A tryptophan lies exposed in a loop of this target, followed directly by an alanine and a glycine, so a large aromatic surface sits beside bare backbone. The target is a lipoprotein with a Yx(FWY)xxD motif from Alphaproteobacteria, and the sequence shown may be only one of its domains. The binder is an 87-residue helical minibinder. Everything said here about structure and binding is computed, not measured.

Target sequence: MTRTFIAAIAATTVLGAAVSAQTLGAVNSEIGKVIVSAKTGMTLYTFRKDAKNTSNCYNDCAQAWPPFTAAASAEAKGALGIIGRKDGTRQWTLNGQPLYFWAGDAKRGDVTGDGVGGVWDAVRN

Starting binder: MSRKEKEKAIKKVLKMILKNRTIVRYFVKNPDTSEEHAYKIFYAYVITVLGEHSKKIEEELLKKGFKEWMEFIKKERKKYRKRKKKQ

The predicted pose of the binder on its target:
């Protein structure tokens, strides 16, 4: 029983994004498979004007592109990093790229932020 | 910003959003998308393109630009419907 139980868990953790399955997921979209928040299923985006581990999206930018915030208890692991924002909140990064939602998306699988302004990209799987 | 500069800024936003293929395909394939949702996307696009200057744009100009964008989407939906009928 516990071996079968452990084996099933191990198989789940071996899945491609298993180490980040509690934070990130992946869904099919009209632009292919994209990375989403595991909690909400909403598509995540990166900003070409950001630097590695540095957000340049504040104020009105952050209103249109809300940061993907990390809880106080969250820990960086593997490709997932965490940076501090000027307002004291914490933001997830993927391979050093800060992650955001797009205020224009209404439901899971929406990718309406891709290509916005020529500087926003949906995160591809 | 002068009135003329604000109008030019909105035209810049329109030029960019009209060329965003993902957004256009979304609205063509989802004809039941609410006006509220469409405006939310338009306004967020204005913020993204204009940054801090977005606060200087009067609601009248935003609504005028939004209406122009919606007319473009209406035309794109007609084109899509006609292409399906030819197949």

That tryptophan is the target's Trp102. Around it lie the target's Ala64 and Trp65, the acidic Asp60, Asp110 and Asp114, and a loop running from Val111 to Gly117. The binder meets this surface mostly with its second and third helices. The starting design is the first baseline, and each trial changes the best design so far.

Trial 1: what happens with I23T and V49I? In the baseline, binder Ile23 on helix 2 rests against target Thr112, while binder Val49 on helix 3 only grazes target Gly117.

Prediction: the variant scores below the baseline, which stays. Thr23 now hydrogen-bonds to the backbone of Thr112, and Ile49 has no lasting contact. Perhaps the new polar bond doesn't repay the lost greasy contact, though the two substitutions can't be separated.

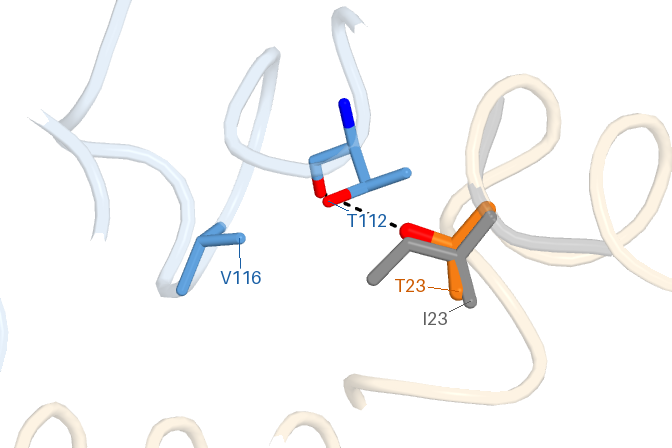
I23T beside target residues Thr112 and Val116, with the old side chain in gray, the new one in orange and the target in blue. The close-ups each come from a single predicted structure, whose polar contacts are dashed; the discussion ignores those that don't recur across predictions.

Trial 2: can R3E and H53Y matter when neither position reaches the target? Binder Arg3 is on helix 1 and His53 on helix 4, both without steady target contacts.

Prediction: it scores far below the baseline, which is kept. The model no longer settles on a reliable placement, so there are no new contacts to interpret, and the old ones don't explain the drop.

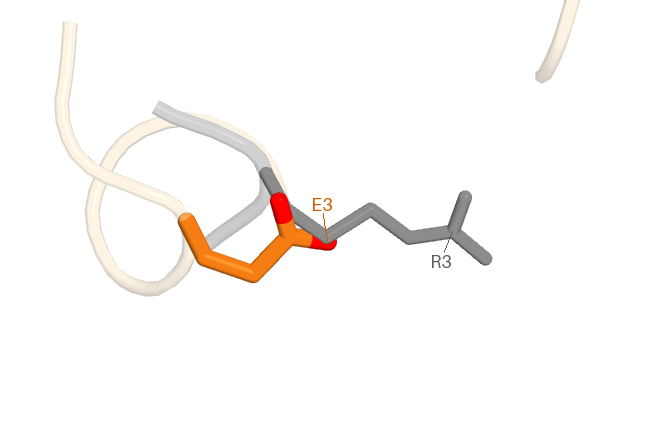
R3E on the binder, laid onto the earlier design's pose, with no target residue close enough to draw.

Trial 3: how do N20V, I23Q and T48W fare together? Binder Asn20, in a loop, hydrogen-bonds to the backbone of target Asp114. Ile23 covers Thr112, and Thr48 on helix 3 both hydrogen-bonds to target Trp65 and touches Trp65 and Val116.

Prediction: far below the baseline, so none of the three is adopted. The binding pose is unreliable. One plausible factor is that valine's side chain cannot form Asn20's hydrogen bond, but the trial doesn't isolate it.

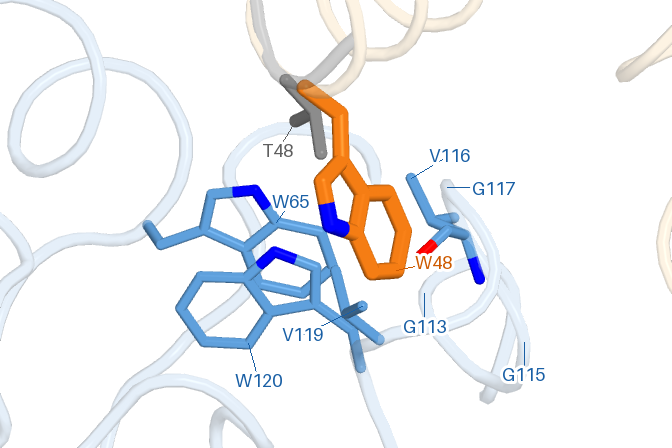
T48W laid onto the earlier design's pose, near target residues Trp65, Val116 and Trp120.

Trial 4: does R83K register at all? Binder Arg83 sits on helix 5, away from the target.

Prediction: the variant scores level with the baseline, and the substitution isn't carried forward. Lys83 makes no steady contact either. This fits a swap that preserves positive charge at a position outside the interface.

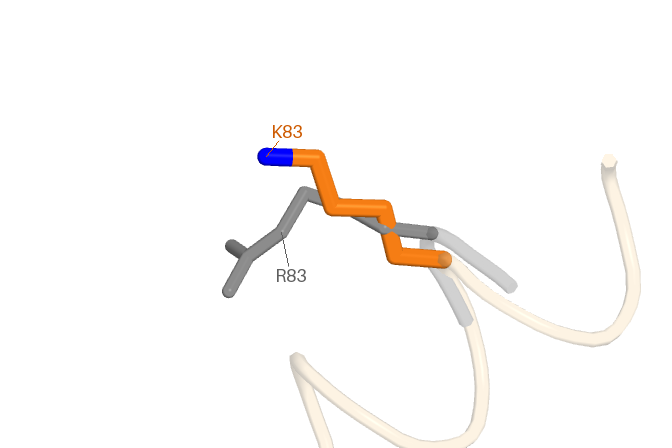
R83K on the binder's helix 5, with no target residue close enough to draw.

Trial 5: what does I41M do near the exposed tryptophan? Binder Ile41, on helix 3, rests against target Gly104 and Thr112.

Prediction: it scores above the baseline and becomes the new one, so Met41 is carried forward. Methionine holds the same two neighbors, while binder Tyr26 gains a hydrogen bond to target Asp110. A longer, more flexible nonpolar side chain may suit this surface better.

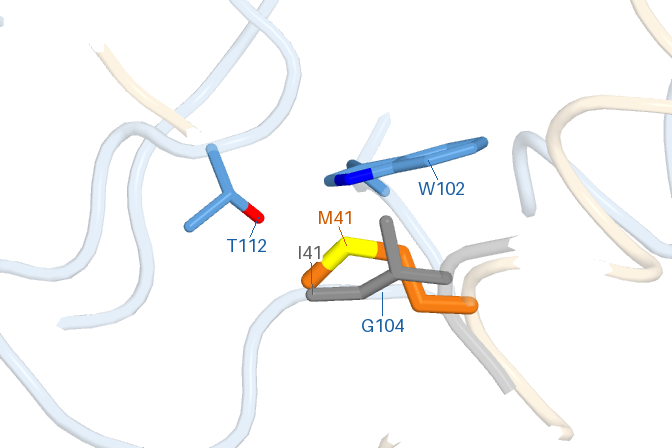
I41M beside target residues Trp102, Gly104 and Thr112.

Trial 6: what if the loop residue loses its side chain, with N20G alone? Binder Asn20 still holds the backbone of target Asp114.

Prediction: this one lands far below the baseline, and Asn20 stays. No dependable pose emerges. Glycine has no side chain with which to make that hydrogen bond, which probably contributes.

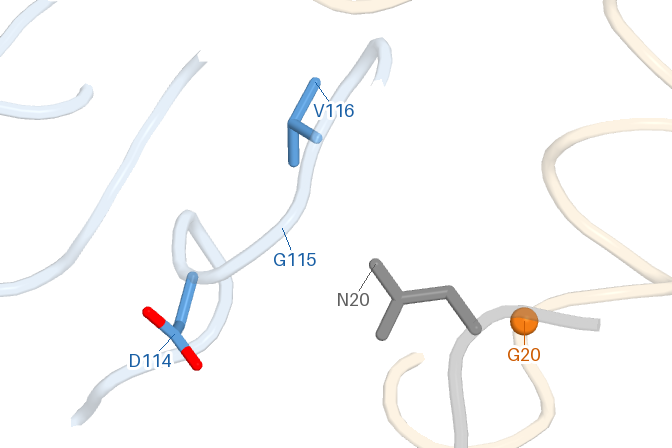
N20G beside target residues Asp114, Gly115 and Val116.

Trial 7: could H37R exploit the nearby acid? Binder His37, on helix 3, hydrogen-bonds to the backbone of target Gly104 and touches Gly104 and Ala106.

Prediction: the score falls far below the baseline, and His37 remains. Arg37 keeps the backbone bond and the Ala106 contact, and adds a salt bridge with target Asp110. Met41 also reaches Trp102, but Tyr26 loses its bond to Asp110. Arginine may be competing with Tyr26 for that acid, though the contacts don't fully account for so large a fall.

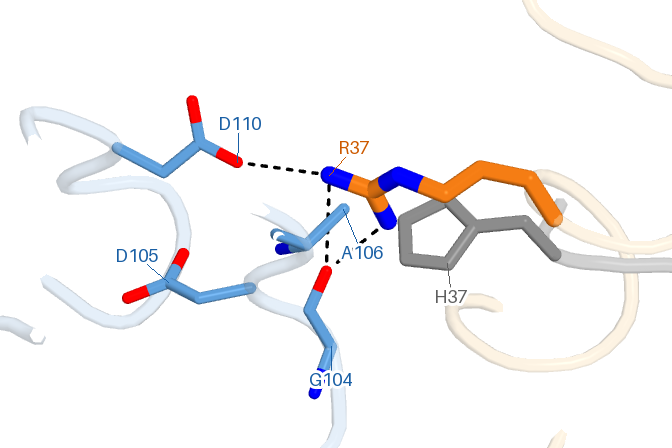
H37R beside target residues Gly104, Asp105, Ala106 and Asp110.

Trial 8: what do M41H, T48L and K55R do as a set? Binder Met41 rests on target Gly104 and Thr112, Thr48 bonds to and touches Trp65 while also meeting Val116, and Lys55 on helix 4 forms a salt bridge with Asp60.

Prediction: far below the baseline, with all three left out. The model finds no trustworthy arrangement. Leucine's inability to hydrogen-bond to Trp65 through its side chain may play a part, but the blame can't be divided.

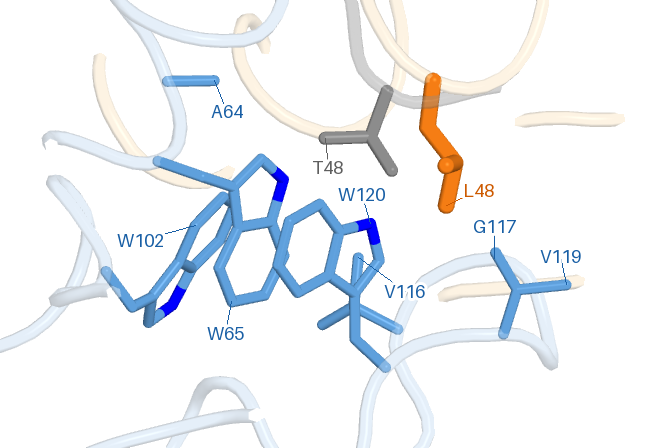
T48L laid onto the earlier design's pose, near target residues Trp65, Trp102 and Val116.

Trial 9: are the tyrosine hydroxyls needed? The substitutions are Y26I and Y45F. Binder Tyr26, on helix 2, hydrogen-bonds to target Asp110 and lies against Asp110 and Thr112, while Tyr45 on helix 3 lies against Val116.

Prediction: the pair scores far below the baseline, and both tyrosines stay. The pose is again uncertain. Isoleucine cannot replace Tyr26's side-chain hydrogen bond, a likely factor, although Y45F changes at the same time.

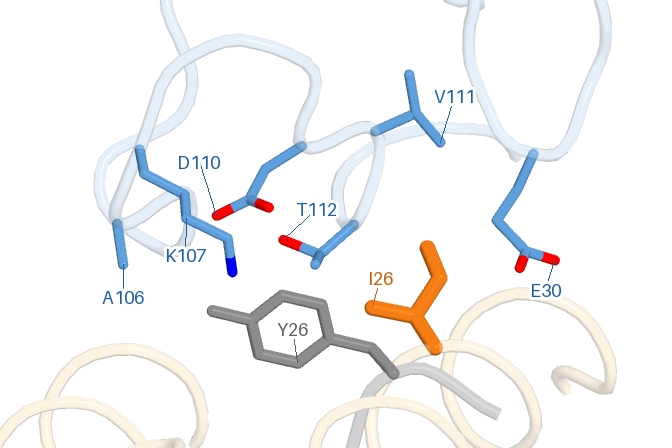
Y26I beside target residues Lys107, Asp110 and Thr112.

Trial 10: can N20L and R25Q trade polar contacts for others? Binder Asn20 bonds to the backbone of target Asp114, and Arg25 on helix 2 forms a salt bridge with Glu30.

Prediction: it comes out far below the baseline, which is unchanged. Leu20 does gain contact with Gly115 and Val116, and binder Ile47 reaches Gln63, but Gln25 has no steady partner. The loss of two polar links probably outweighs the added contact.

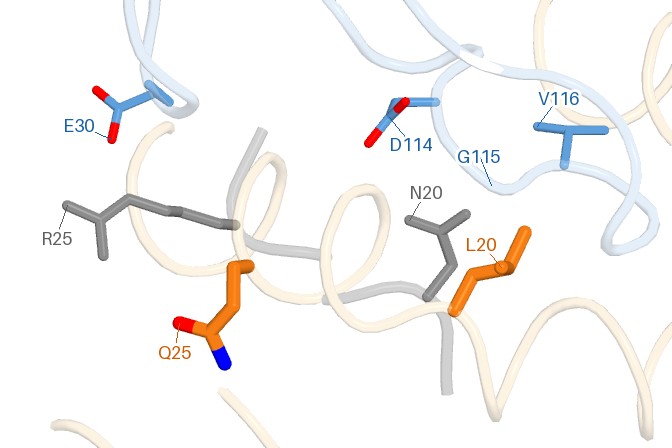
N20L and R25Q beside target residues Glu30, Asp114, Gly115 and Val116.

Trial 11: what do N30A and A44L do? Binder Asn30, in a loop, only brushes target Lys107. Ala44, on helix 3, touches Ala64 and Trp102.

Prediction: the variant scores above the baseline and replaces it, carrying both substitutions forward. Ala30 loses its slight contact, while Leu44 keeps both neighbors and adds Ala103. Elsewhere, Lys40 bonds to the backbone of Ala103, Met41 reaches Trp102 and Tyr45 bonds to the backbone of Gly117, while His37 loses Ala106 and Ile47 loses Ala64. Leucine's larger nonpolar surface beside Trp102 is a reasonable explanation, not an isolated one.

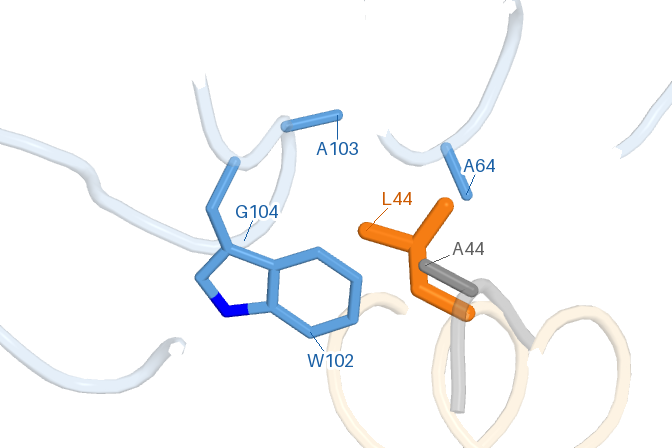
A44L beside target residues Ala64, Trp102, Ala103 and Gly104.

Trial 12: what happens with K19N, N20H and T22I, where helix 1 passes into helix 2? Binder Lys19 has no steady contact, Asn20 bonds to the backbone of target Asp114, and Thr22 rests against Val111.

Prediction: it scores above the baseline and becomes the new one, with all three carried forward. His20 keeps the backbone bond and adds Gly115 and Val116. Ile22 keeps Val111 and adds Asp114, while Asn19 stays free. Keeping the polar link while covering more surface may help, but the three effects remain tangled.

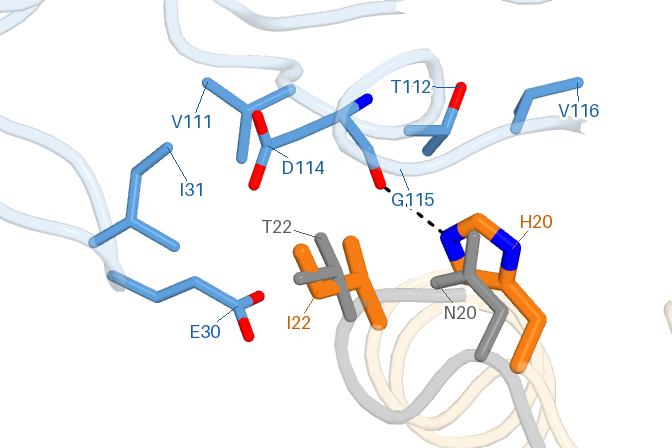
N20H and T22I beside target residues Val111, Asp114, Gly115 and Val116.

Trial 13: how do Y26D and K55T behave? Binder Tyr26 now hydrogen-bonds to target Lys107 and Asp110 and covers Asp110 and Thr112. Lys55 pairs with Asp60.

Prediction: far below the baseline, so neither is kept. Asp26 and Thr55 merely graze Thr112 and Asp60. Met16 shifts from Gly117 to Val116, Ile22 gains Glu30 and Thr112, and His20 loses Gly115 and Val116. Placing a negative charge near Asp110 is probably unfavorable.

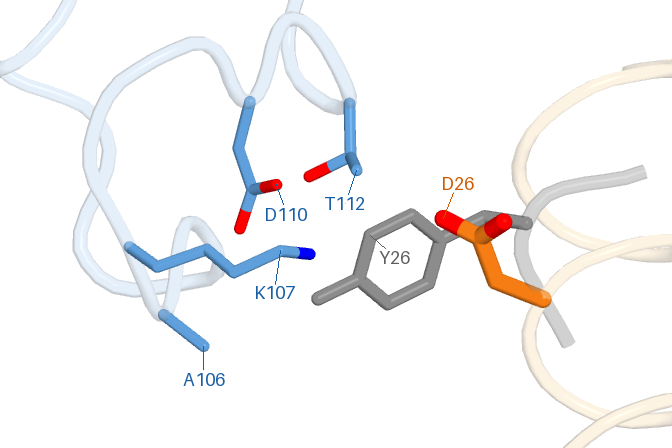
Y26D beside target residues Ala106, Lys107, Asp110 and Thr112.

Trial 14: will H37V and M41L hold helix 3 in place? Binder His37 bonds to the backbone of target Gly104, and Met41 spans Trp102, Gly104 and Thr112.

Prediction: the pair scores below the baseline, and both old residues stay. Val37 has no steady contact, Leu41 only skims its three neighbors, and Tyr26 loses its bond to Lys107. Valine's lack of a polar side-chain group likely matters, alongside the weaker contact at 41.

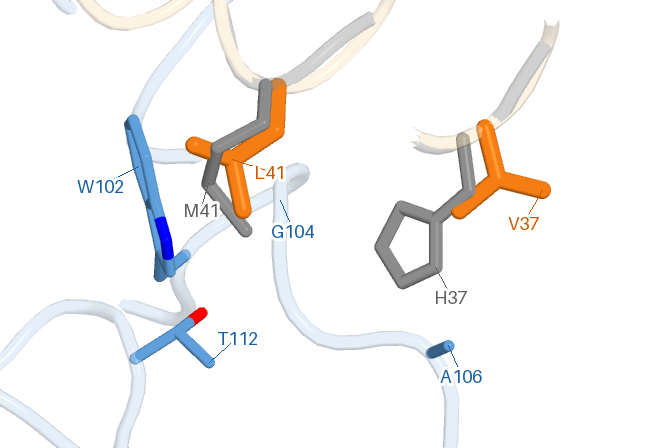
H37V and M41L beside target residues Trp102, Gly104, Ala106 and Thr112.

Trial 15: what follows from Y26S, V49H and E52A? Binder Tyr26 bonds to target Lys107 and Asp110 and covers Asp110 and Thr112. Val49 grazes Gly117, and Glu52 on helix 4 grazes Asp60.

Prediction: a score far below the baseline, which stands. Ser26 just reaches Thr112, His49 finds no steady partner, and residue 52 bonds to Asp60 through its own backbone. His37 also loses its bond to Gly104. Serine keeps a hydroxyl but not the ring, so lost size at 26 is a likely contributor.

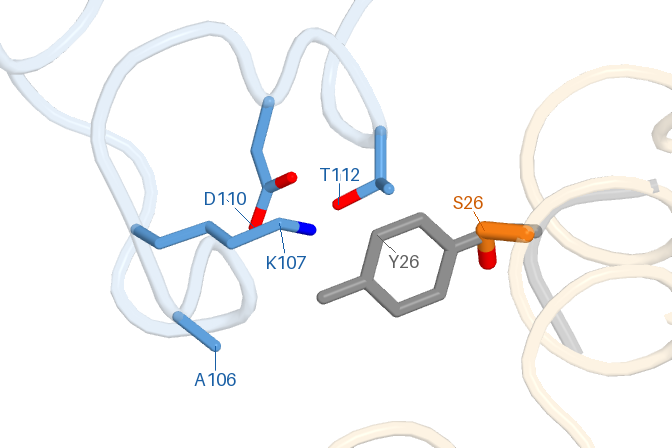
Y26S beside target residues Ala106, Lys107, Asp110 and Thr112.

Trial 16: can M16Y, Y45F and I47S be tolerated together? Binder Met16, on helix 1, touches target Gly117. Tyr45 touches Val116, and Ile47 on helix 3 touches Asp60.

Prediction: the trio falls far below the baseline, and none is adopted. Tyr16 has no steady contact, Phe45 retains Val116, and Ser47 only skims Asp60. Lys55 touches Asp60, while His20 loses Gly115 and Tyr26 loses its bond to Lys107. Reduced side-chain contact at 16 and 47 may be part of the cause.

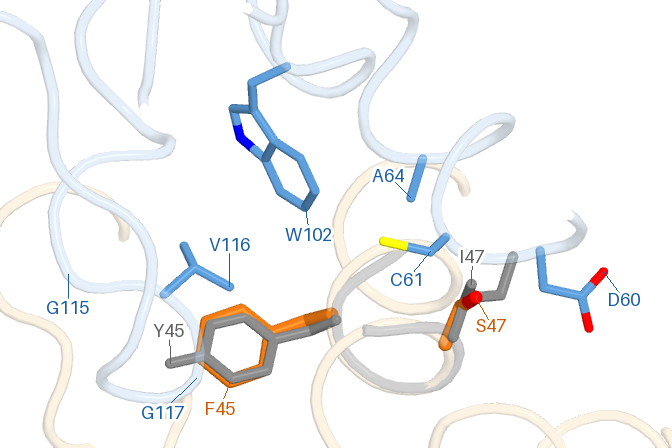
Y45F and I47S beside target residues Asp60, Trp102, Val116 and Gly117.

Trial 17: can a big new aromatic offset two trims, in Y26A, L44A and I47W? Binder Tyr26 bonds to target Lys107 and Asp110 and covers Asp110 and Thr112. Leu44 covers Ala64, Trp102 and Ala103, and Ile47 touches Asp60.

Prediction: no, it scores far below the baseline, and all three old residues remain. Trp47 bonds to Asp60 and touches Asp60 and Cys61, and His37 touches Gly104. But Ala26 only grazes Thr112, Ala44 loses Ala103, Met16 loses Gly117, Lys40 loses its backbone bond and Met41 loses Thr112. The gains at 47 probably don't cover the lost contacts elsewhere.

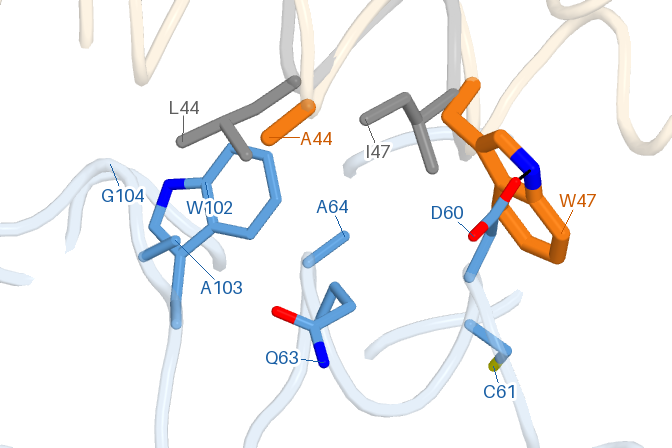
L44A and I47W beside target residues Asp60, Cys61, Trp102 and Ala103.

Trial 18: what do V49P and K55F do? Binder Val49, on helix 3, grazes target Gly117, and Lys55 pairs with Asp60.

Prediction: far below the baseline, and both are dropped. No reliable pose is found. Proline generally fits poorly within a helix, a possible cause, but phenylalanine also removes the charge at 55.

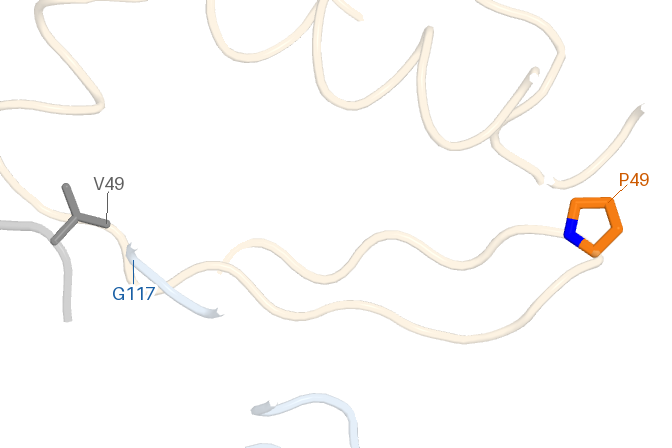
V49P laid onto the earlier design's pose, near target residue Gly117.

The best design overall is therefore the baseline set in trial 12. It carries K19N, N20H, T22I, N30A, I41M and A44L, and scores far above the starting design.

Final binder: MSRKEKEKAIKKVLKMILNHRIIVRYFVKAPDTSEEHAYKMFYLYVITVLGEHSKKIEEELLKKGFKEWMEFIKKERKKYRKRKKKQ

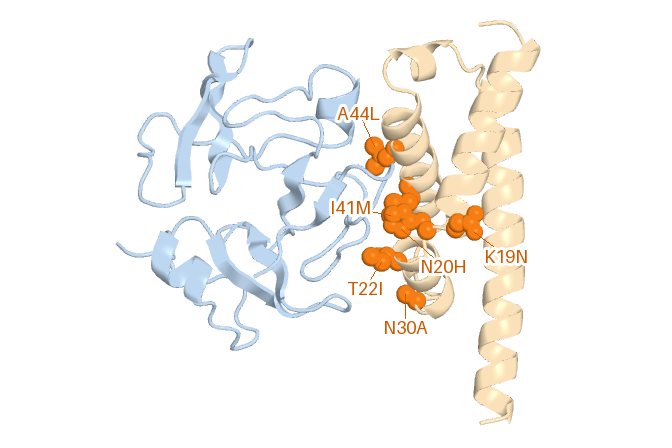
The whole final complex, with the target in pale blue, the binder in pale orange and the side chains that differ from the start as orange spheres.

What does this target want from a binder? The predictions favor nonpolar side chains on helix 3 around target Trp102: methionine at 41, supported by a trial of its own, and leucine at 44, which arrived with N30A. Position 20 calls for a side chain that can hydrogen-bond to the backbone of Asp114. Asparagine does so, and histidine does so with more contact, while glycine alone scores far lower and valine and leucine fail in combinations.

At 26, tyrosine is favored for joining ring contact with bonds to Lys107 and Asp110. Isoleucine, aspartate, serine and alanine all appear in variants that score far lower, though never alone. Histidine at 37 is worth keeping: arginine alone costs a great deal despite its salt bridge, and valine loses the contact in a paired trial.

Other advice is more tentative, because the substitutions came in groups. It favors isoleucine at 22 and 23, threonine at 48 facing Trp65, arginine at 25 facing Glu30, and lysine at 55 facing Asp60. It also favors avoiding proline at 49 and not trading away established contacts for one new attraction. Finally, distance from the target is no guarantee of safety: R83K changes nothing noticeable, yet R3E with H53Y scores far lower for reasons the contacts don't show.